Designing a nanobody against a molybdenum ABC transporter ATP-binding protein

Target, from an unclassified Campylobacter (possibly one domain of the protein): MNVLAGKILSFHHKDEIFLVKVELERGEIFNVLMLDFPSLHAKLNSNIELLFKEDELILSSKEVLLGVENKLSLEIQSFTKGAILSQVFFKDNLSALLSNEAFELLNLAPSQKIFGYIKPSDIMLKV

Starting nanobody: QVQLQESGGGLVQPGGSLRLSCAASGTNSRLFDVGWYRQAPGKERELVASITSDDTTNYAESVEGRFTISRDNVKNTLYLQMNSLKPEDTAMYYCRDWLRFSWGQGTQVTVSS

Here is the predicted structure of the unmutated complex.
């Protein structure tokens, strides 16, 4: 589970759909979309954590324009290759989990800077 | 690509009012997701009020009911109406465009008893 700390910049809901904008301590601004969520008592400047799974972090060796607005600039520290899956470890205790085929296609190296993308709906908030 | 300039700060007595302005200029100077921040000496910069492109407004608890954020899309100008000012509102006030990560230079508000 990846964890990013941040502060709430804005929040808005209609029915059970919540859209929360968060400034990460890292400096990026993320959107989080929550469905069927009981009333979150969010207020401006509240400290929160963003949680997402390692396999929900989409990696790209180049900056690309996607239909996913949440982007991280990442620096590779190390990686481990298993029988089916490979794990890539980044600075700030972040990691991604890929199939071995996807890992080979990226041709990654330690200290390489790459990009990670996360859908707003793949993120959970923790107070 | 967008340049922000705050104005309207000054010295005011407790209980007084001020209206801050943030004018946007440059190419593509429309304001969509924007906020007012403040920083008192020795303290961290904090968000005071925000307005998003759908006109949703949010306020910090310390200013709710006293401050009003608004936007003029014709003039590309963000406003902060500050009423019932208190000494603890003394700070440098900044506007910020969240989409383009732009900051203004700030305007000083001083509330002295």
């Amino acid at each position: 589970m990846n964890v990013l700390a941040g502060k709430i910049l804005s929040f808005h809901h209609k029915d059970e759909i919540f859209l929360v904008k968060v400034e990460l301590e890292r400096g990026e601004i993320f959107n989080v979309l929550m469905l069927d969520f009981p009333s979150l008592h969010a207020k401006l400047n509240s400290n929160i954590e963003l949680l997402f799974k390692e396999d929900e972090l989409i990696l790209s060796s180049k900056e690309v324009l996607l239909g996913v607005e949440n982007k991280l600039s990442l620096e590779i520290q190390s990686f481990t290759k298993g029988a089916i899956l490979s794990q890539v470890f980044f600075k700030d205790n972040l990691s991604a989990l890929l199939s071995n085929e996807a890992f080979e296609l990226l041709n990654l190296a330690p200290s390489q800077k790459i990009f990670g993308y996360i859908k707003p709906s793949d993120i959970m908030l923790k107070v | 690509q967008v340049q922000l300039q705050e104005s309207g700060g000054g010295l005011v007595q407790p209980g007084g009012s001020l209206r801050l302005s943030c004018a946007a200029s440059g190419t593509n100077s429309r304001l969509f997701d924007v906020g007012w921040y403040r920083q008192a000496p020795g303290k961290e910069r904090e968000l005071v009020a925000s307005i998003t492109s759908d006109d949703t407004t949010n306020y910090a608890e310390s200013v709710e009911g006293r401050f009003t954020i608004s936007r003029d899309n014709v003039k590309n100008t963000l406003y902060l109406q500050m009423n019932s000012l208190k000494p603890e509102d003394t700070a440098m006030y900044y506007c910020r465009d969240w989409l383009r990560f732009s900051w203004g230079q700030g305007t000083q508000v001083t509330v002295s008893s």

The site lay mainly on target strands, comprising Ile8 to His12, Lys21, Glu23, Gly27 to Ile29 and Asn45, with Lys43 and Leu44 in a loop. Residues are numbered sequentially along each chain, without an antibody numbering scheme, and all replacements were in the binder. Every structure and binding effect described here was predicted by computation, not measured.

Round 1. Ser50Trp in CDR2, with Phe101Leu in CDR3, was computed to be unfavorable relative to the starting design. One side chain grew greatly and the other lost its aromatic ring. Neither design settled into a reliable pose, so contacts could not explain the difference.

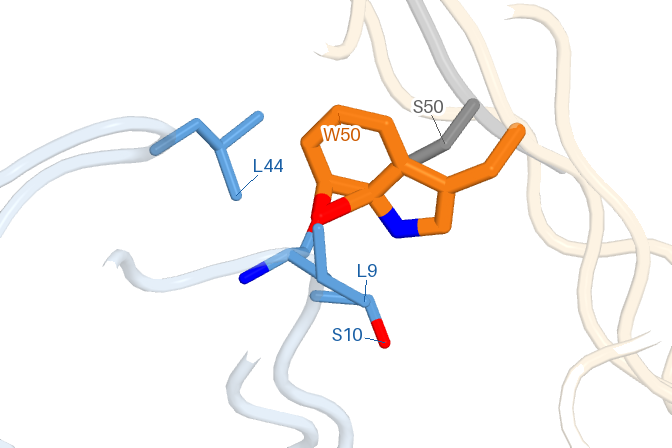
Ser50Trp near target Leu9, Ser10 and Leu44, with the old side chain gray, the new one orange and target residues blue. Each close-up shows one of several predicted models, with close polar atoms joined by dashes; some don't hold up in repeat predictions, and the text doesn't count them.

Round 2. Ser50Tyr and Thr52Arg were together computed to be unfavorable. They added bulk and a positive charge to CDR2, and the binder's placement stayed uncertain.

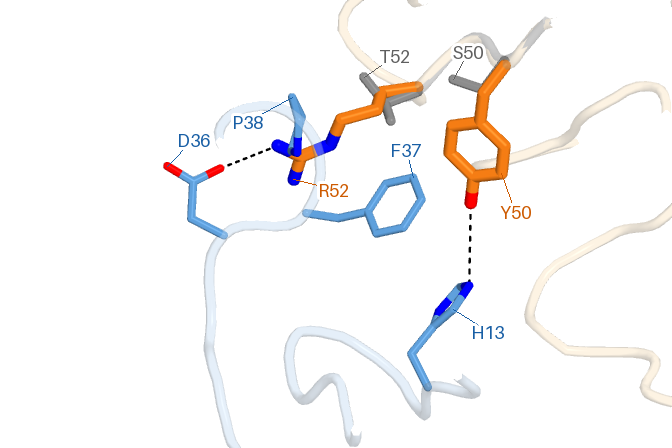
Ser50Tyr and Thr52Arg near target His13, Asp36, Phe37 and Pro38, with the old binder laid onto the new pose.

Round 3. For Asp54Glu with Asn58Gln, the computed effect was unfavorable. Each replacement lengthened a CDR2 side chain by one methylene while keeping its functional group, and no dependable interface appeared.

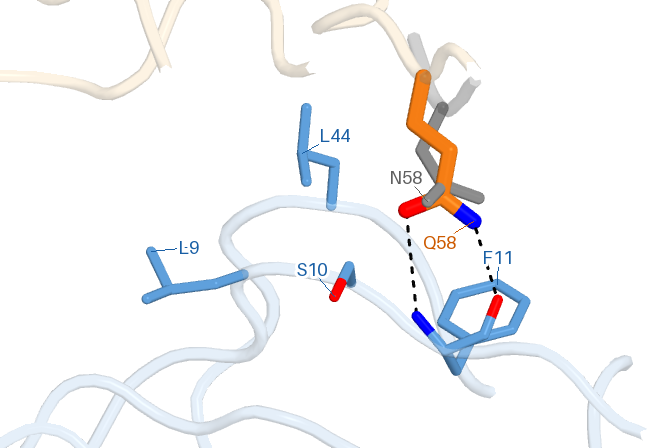
Asn58Gln near target Leu9, Ser10, Phe11 and Leu44.

Round 4. Arg96Leu with Phe101Asp was computed to be unfavorable. The pair removed a positive charge from CDR3 and introduced a negative one, but there was no trustworthy pose in which to interpret this.

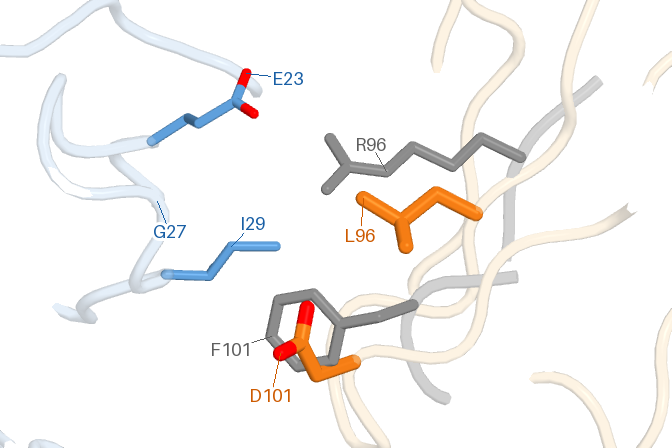
Arg96Leu and Phe101Asp near target Glu23, Gly27 and Ile29.

Round 5. Ser53Thr was predicted to be unfavorable. It added only a methyl group to CDR2, and with the pose unresolved, the reason was unclear.

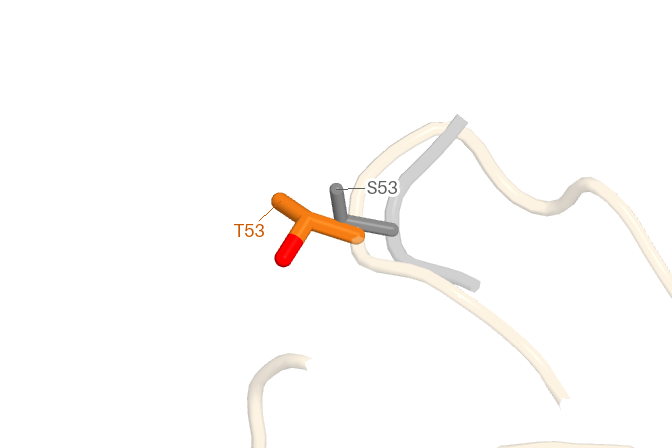
Ser53Thr, with no target residue close enough to be drawn.

Round 6. Asp33Trp, in CDR1, was computed to be unfavorable. Exchanging a small acid for a large aromatic ring did not establish a pose, and the starting sequence remained the best design so far.

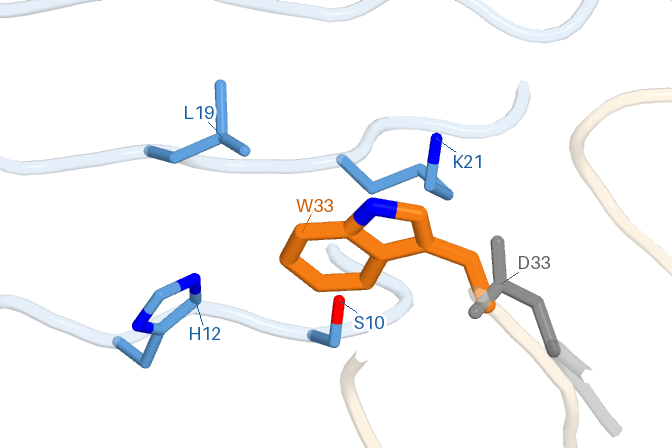
Asp33Trp near target Ser10, His12, Leu19 and Lys21.

Round 7. Thr52Pro with Tyr59Leu, both in CDR2, was computed to be favorable. A well-defined pose emerged, in which Pro52 rested against target His12 and Leu59 grazed target Leu44. Proline restricts the backbone and may have steadied the loop, although the two effects could not be separated. Both replacements were carried forward.

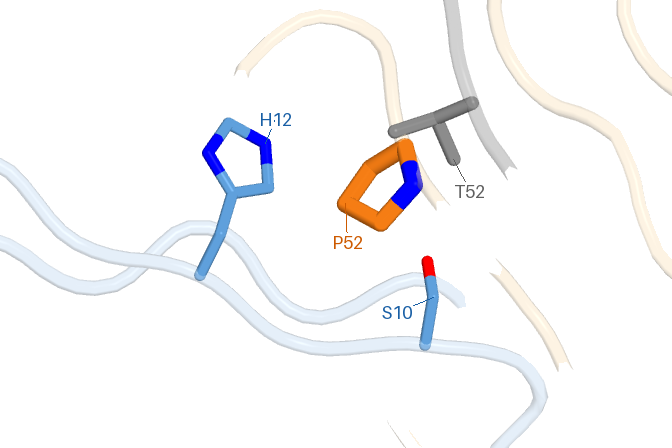
Thr52Pro near target Ser10 and His12.

Round 8. Ser50Asp with Asn58Ser was computed to be strongly unfavorable. In the best design so far, Ser50 hydrogen-bonded to the backbone of target Leu9, while Asn58 bonded to the backbone of Phe11 and lay against Phe11 and Leu44. The variant had no reliable pose, perhaps because both links to this strand were disturbed at once.

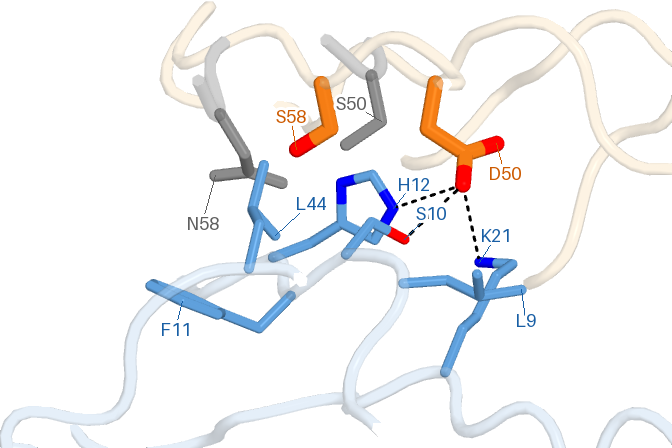
Ser50Asp and Asn58Ser near target Leu9 to His12, Lys21 and Leu44.

Round 9. Pro52Arg gave an unfavorable computed result. Proline had sat against target His12, and with long, charged arginine in its place the pose became uncertain. Because this replacement was made alone, it suggested that the compact ring helped to seat the binder.

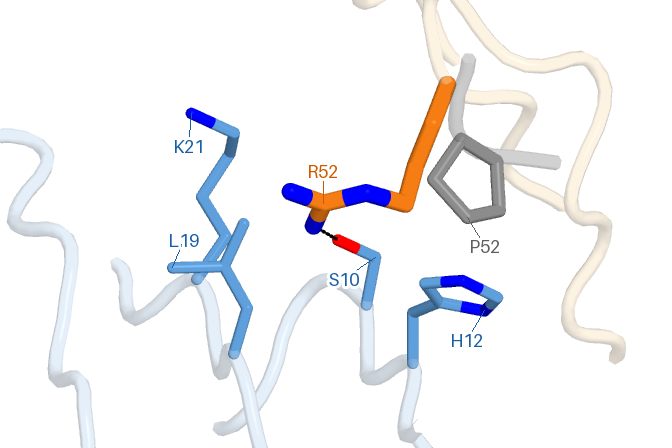
Pro52Arg near target Ser10, His12, Leu19 and Lys21.

Round 10. Ser50Glu by itself was computed to be strongly unfavorable. The serine that had bonded to the target's Leu9 backbone was gone, as was a dependable pose. A small, neutral hydroxyl probably suited this close approach better than a larger or charged group, consistent with the tryptophan, tyrosine and aspartate variants, though those carried second replacements.

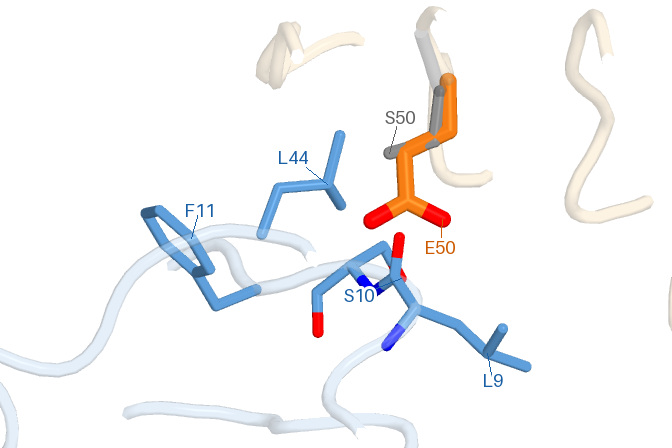
Ser50Glu near target Leu9, Ser10, Phe11 and Leu44, with the variant laid onto the earlier design's pose.

Round 11. Trp98Phe and Phe101Gln, in CDR3, were together computed to be strongly favorable. Trp98 had covered target Leu9, Lys21 and Ile29, and the smaller Phe98 kept the first two. Gln101 met Ile29, whereas Phe101 had made no lasting contact. In CDR1, Asp33 gained a hydrogen bond to target Ser10. A less bulky CDR3 may have let the binder fit more closely, but neither replacement could be credited alone. Both were kept.

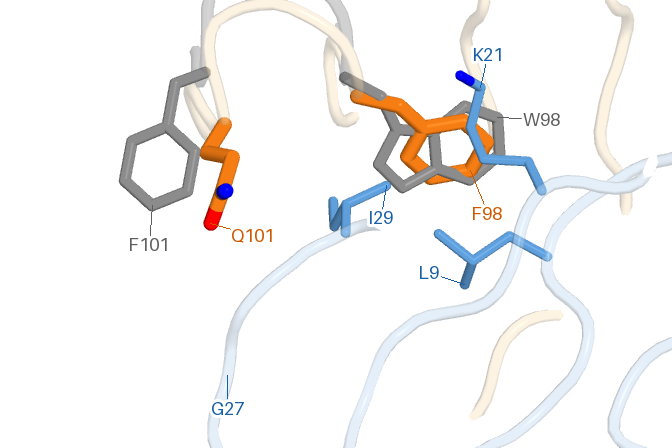
Trp98Phe and Phe101Gln near target Leu9, Lys21, Gly27 and Ile29.

Round 12. The computed effect of Asn58Gly with Leu59Ile was unfavorable. Lacking a side chain, Gly58 lost asparagine's hydrogen bond and packing with target Phe11 and only brushed Leu44. Ile59 touched Leu44 as lightly as leucine had, so position 58 was the likelier cause.

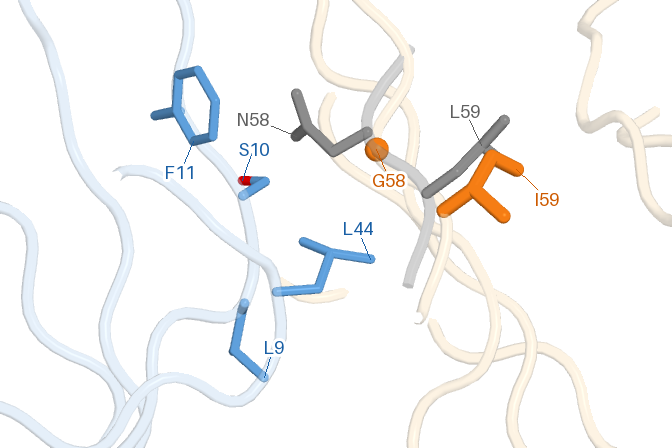
Asn58Gly and Leu59Ile near target Leu9, Ser10, Phe11 and Leu44.

Round 13. Asp54Pro, in CDR2, was computed to be favorable. Asp54 had leaned on target His12, whereas Pro54 made no persistent contact. Elsewhere, Phe98 reached target Ile29, and Asp33 lost a salt bridge to target Lys21. These mixed changes did not clearly explain the gain, which may have come from a stiffer loop. Pro54 joined the best design so far.

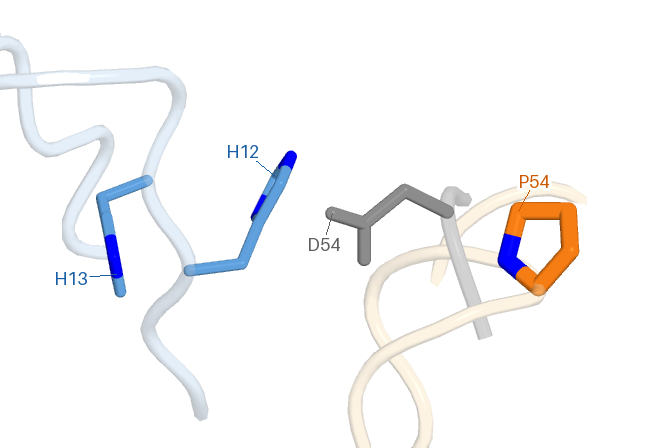
Asp54Pro near target His12 and His13.

Round 14. Asp33Leu with Pro52Thr was computed to be highly unfavorable. Asp33 had hydrogen-bonded to target Ser10 and lain against Lys21, and Pro52 had rested on Ser10 and His12. Leucine cannot form that bond, and threonine lacks proline's rigidity. Either change might have made the pose uncertain, as it now was.

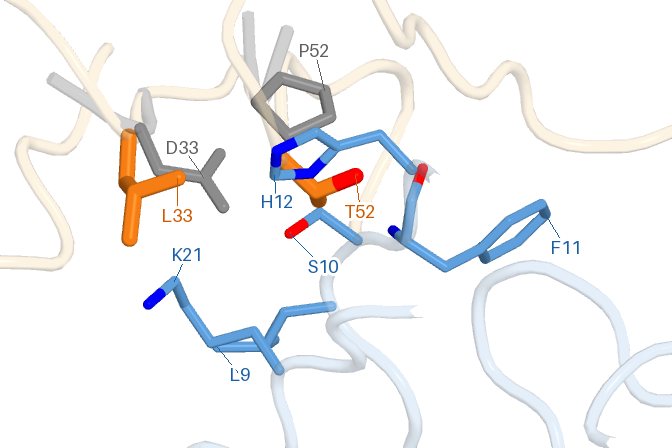
Asp33Leu and Pro52Thr near target Leu9 to His12 and Lys21, with the variant laid onto the earlier design's pose.

Round 15. Pro52Thr with Thr56Tyr was also predicted to be strongly unfavorable. Thr52 only skimmed target Ser10, His12 and Lys21, while Tyr56 stayed against His12 as threonine had. Binder Asn58 gained contact with Ser10, and Asp33 traded its Ser10 hydrogen bond for the Lys21 salt bridge. Looser packing at position 52 was a plausible cause, although the tyrosine could have contributed. Regaining the salt bridge did not compensate.

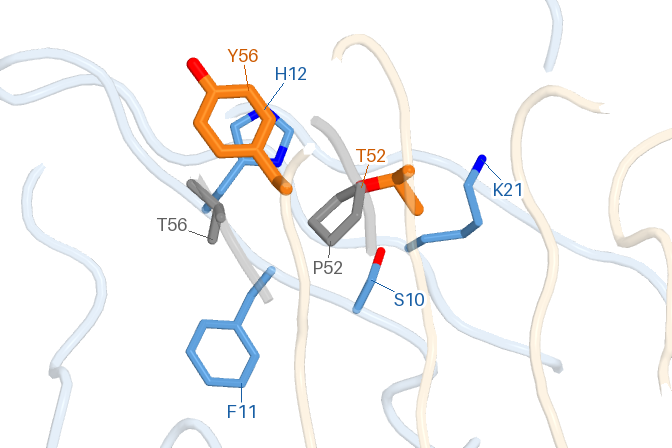
Pro52Thr and Thr56Tyr near target Ser10, Phe11, His12 and Lys21.

Round 16. Asn58Leu was computed to be unfavorable. Leucine retained the packing on target Phe11 and Leu44 and added Ser10, but lost the hydrogen bond to the Phe11 backbone. The two side chains are similar in size, so the comparison suggested that the amide's bond was worth more than extra nonpolar contact.

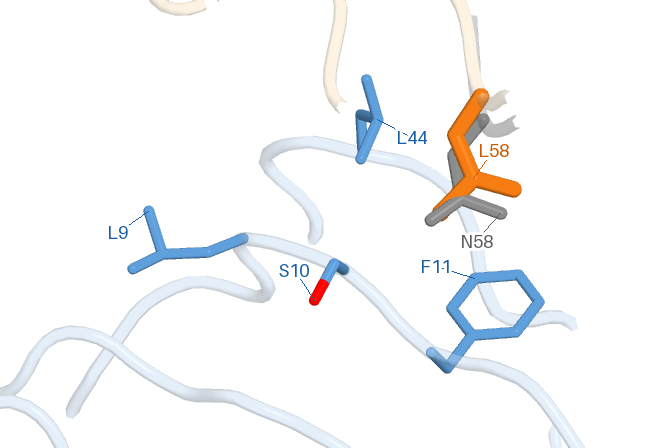
Asn58Leu near target Leu9, Ser10, Phe11 and Leu44.

Round 17. Asn58Gly with Arg96Gln proved strongly unfavorable in the computation. Gly58 again lost target Phe11 and kept only a slight touch on Leu44. Arg96 had formed a salt bridge with target Glu23, whereas neutral Gln96 merely grazed Ile29. The drop exceeded that in round 12, hinting that the salt bridge mattered, although the parent designs differed.

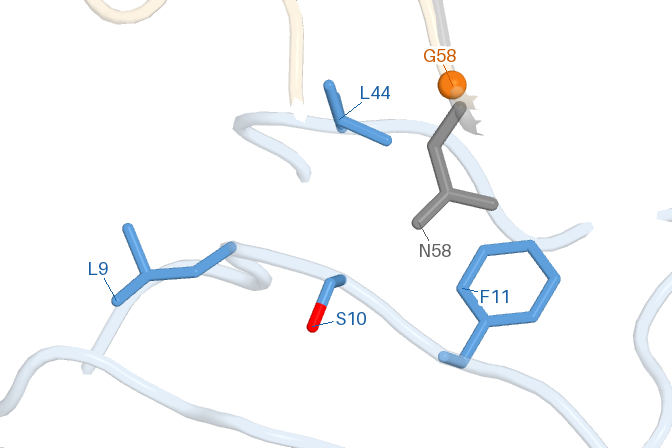
Asn58Gly near target Leu9, Ser10, Phe11 and Leu44.

The best design overall came from round 13 and carried Thr52Pro, Asp54Pro, Tyr59Leu, Trp98Phe and Phe101Gln. It was computed to be far more favorable than the start, with a confidently predicted interface.

Final nanobody: QVQLQESGGGLVQPGGSLRLSCAASGTNSRLFDVGWYRQAPGKERELVASIPSPDTTNLAESVEGRFTISRDNVKNTLYLQMNSLKPEDTAMYYCRDFLRQSWGQGTQVTVSS

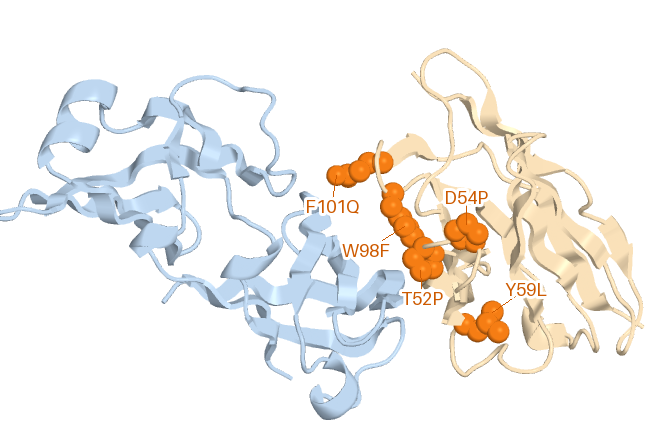
The final complex, with the target pale blue, the binder pale orange and side chains that differ from the start as orange spheres.

Against this target, the predictions favored polar side chains matched to the strand from Leu9 to His12: a small serine at binder position 50 for the Leu9 backbone, asparagine at 58 for the Phe11 backbone, and aspartate at 33 for Ser10. Compact Pro52 packed on Ser10 and His12, with Ser53 and Thr56 also around His12, while proline at 54 helped without steady contact. Framework Leu47, which was never varied, lay against target Leu9 and Leu44 and bonded through its backbone to Asn45.

In CDR3, the predictions favored Phe98 over target Leu9, Lys21 and Ile29, together with Gln101 on Ile29 and a positive Arg96 opposite Glu23. They disfavored bulk or negative charge at 50, loss of the proline at 52, and shortening Asn58 or making it nonpolar. Hydrophobic residues at 33 and neutral residues at 96 also fared poorly, though that evidence came from paired replacements or uncertain poses.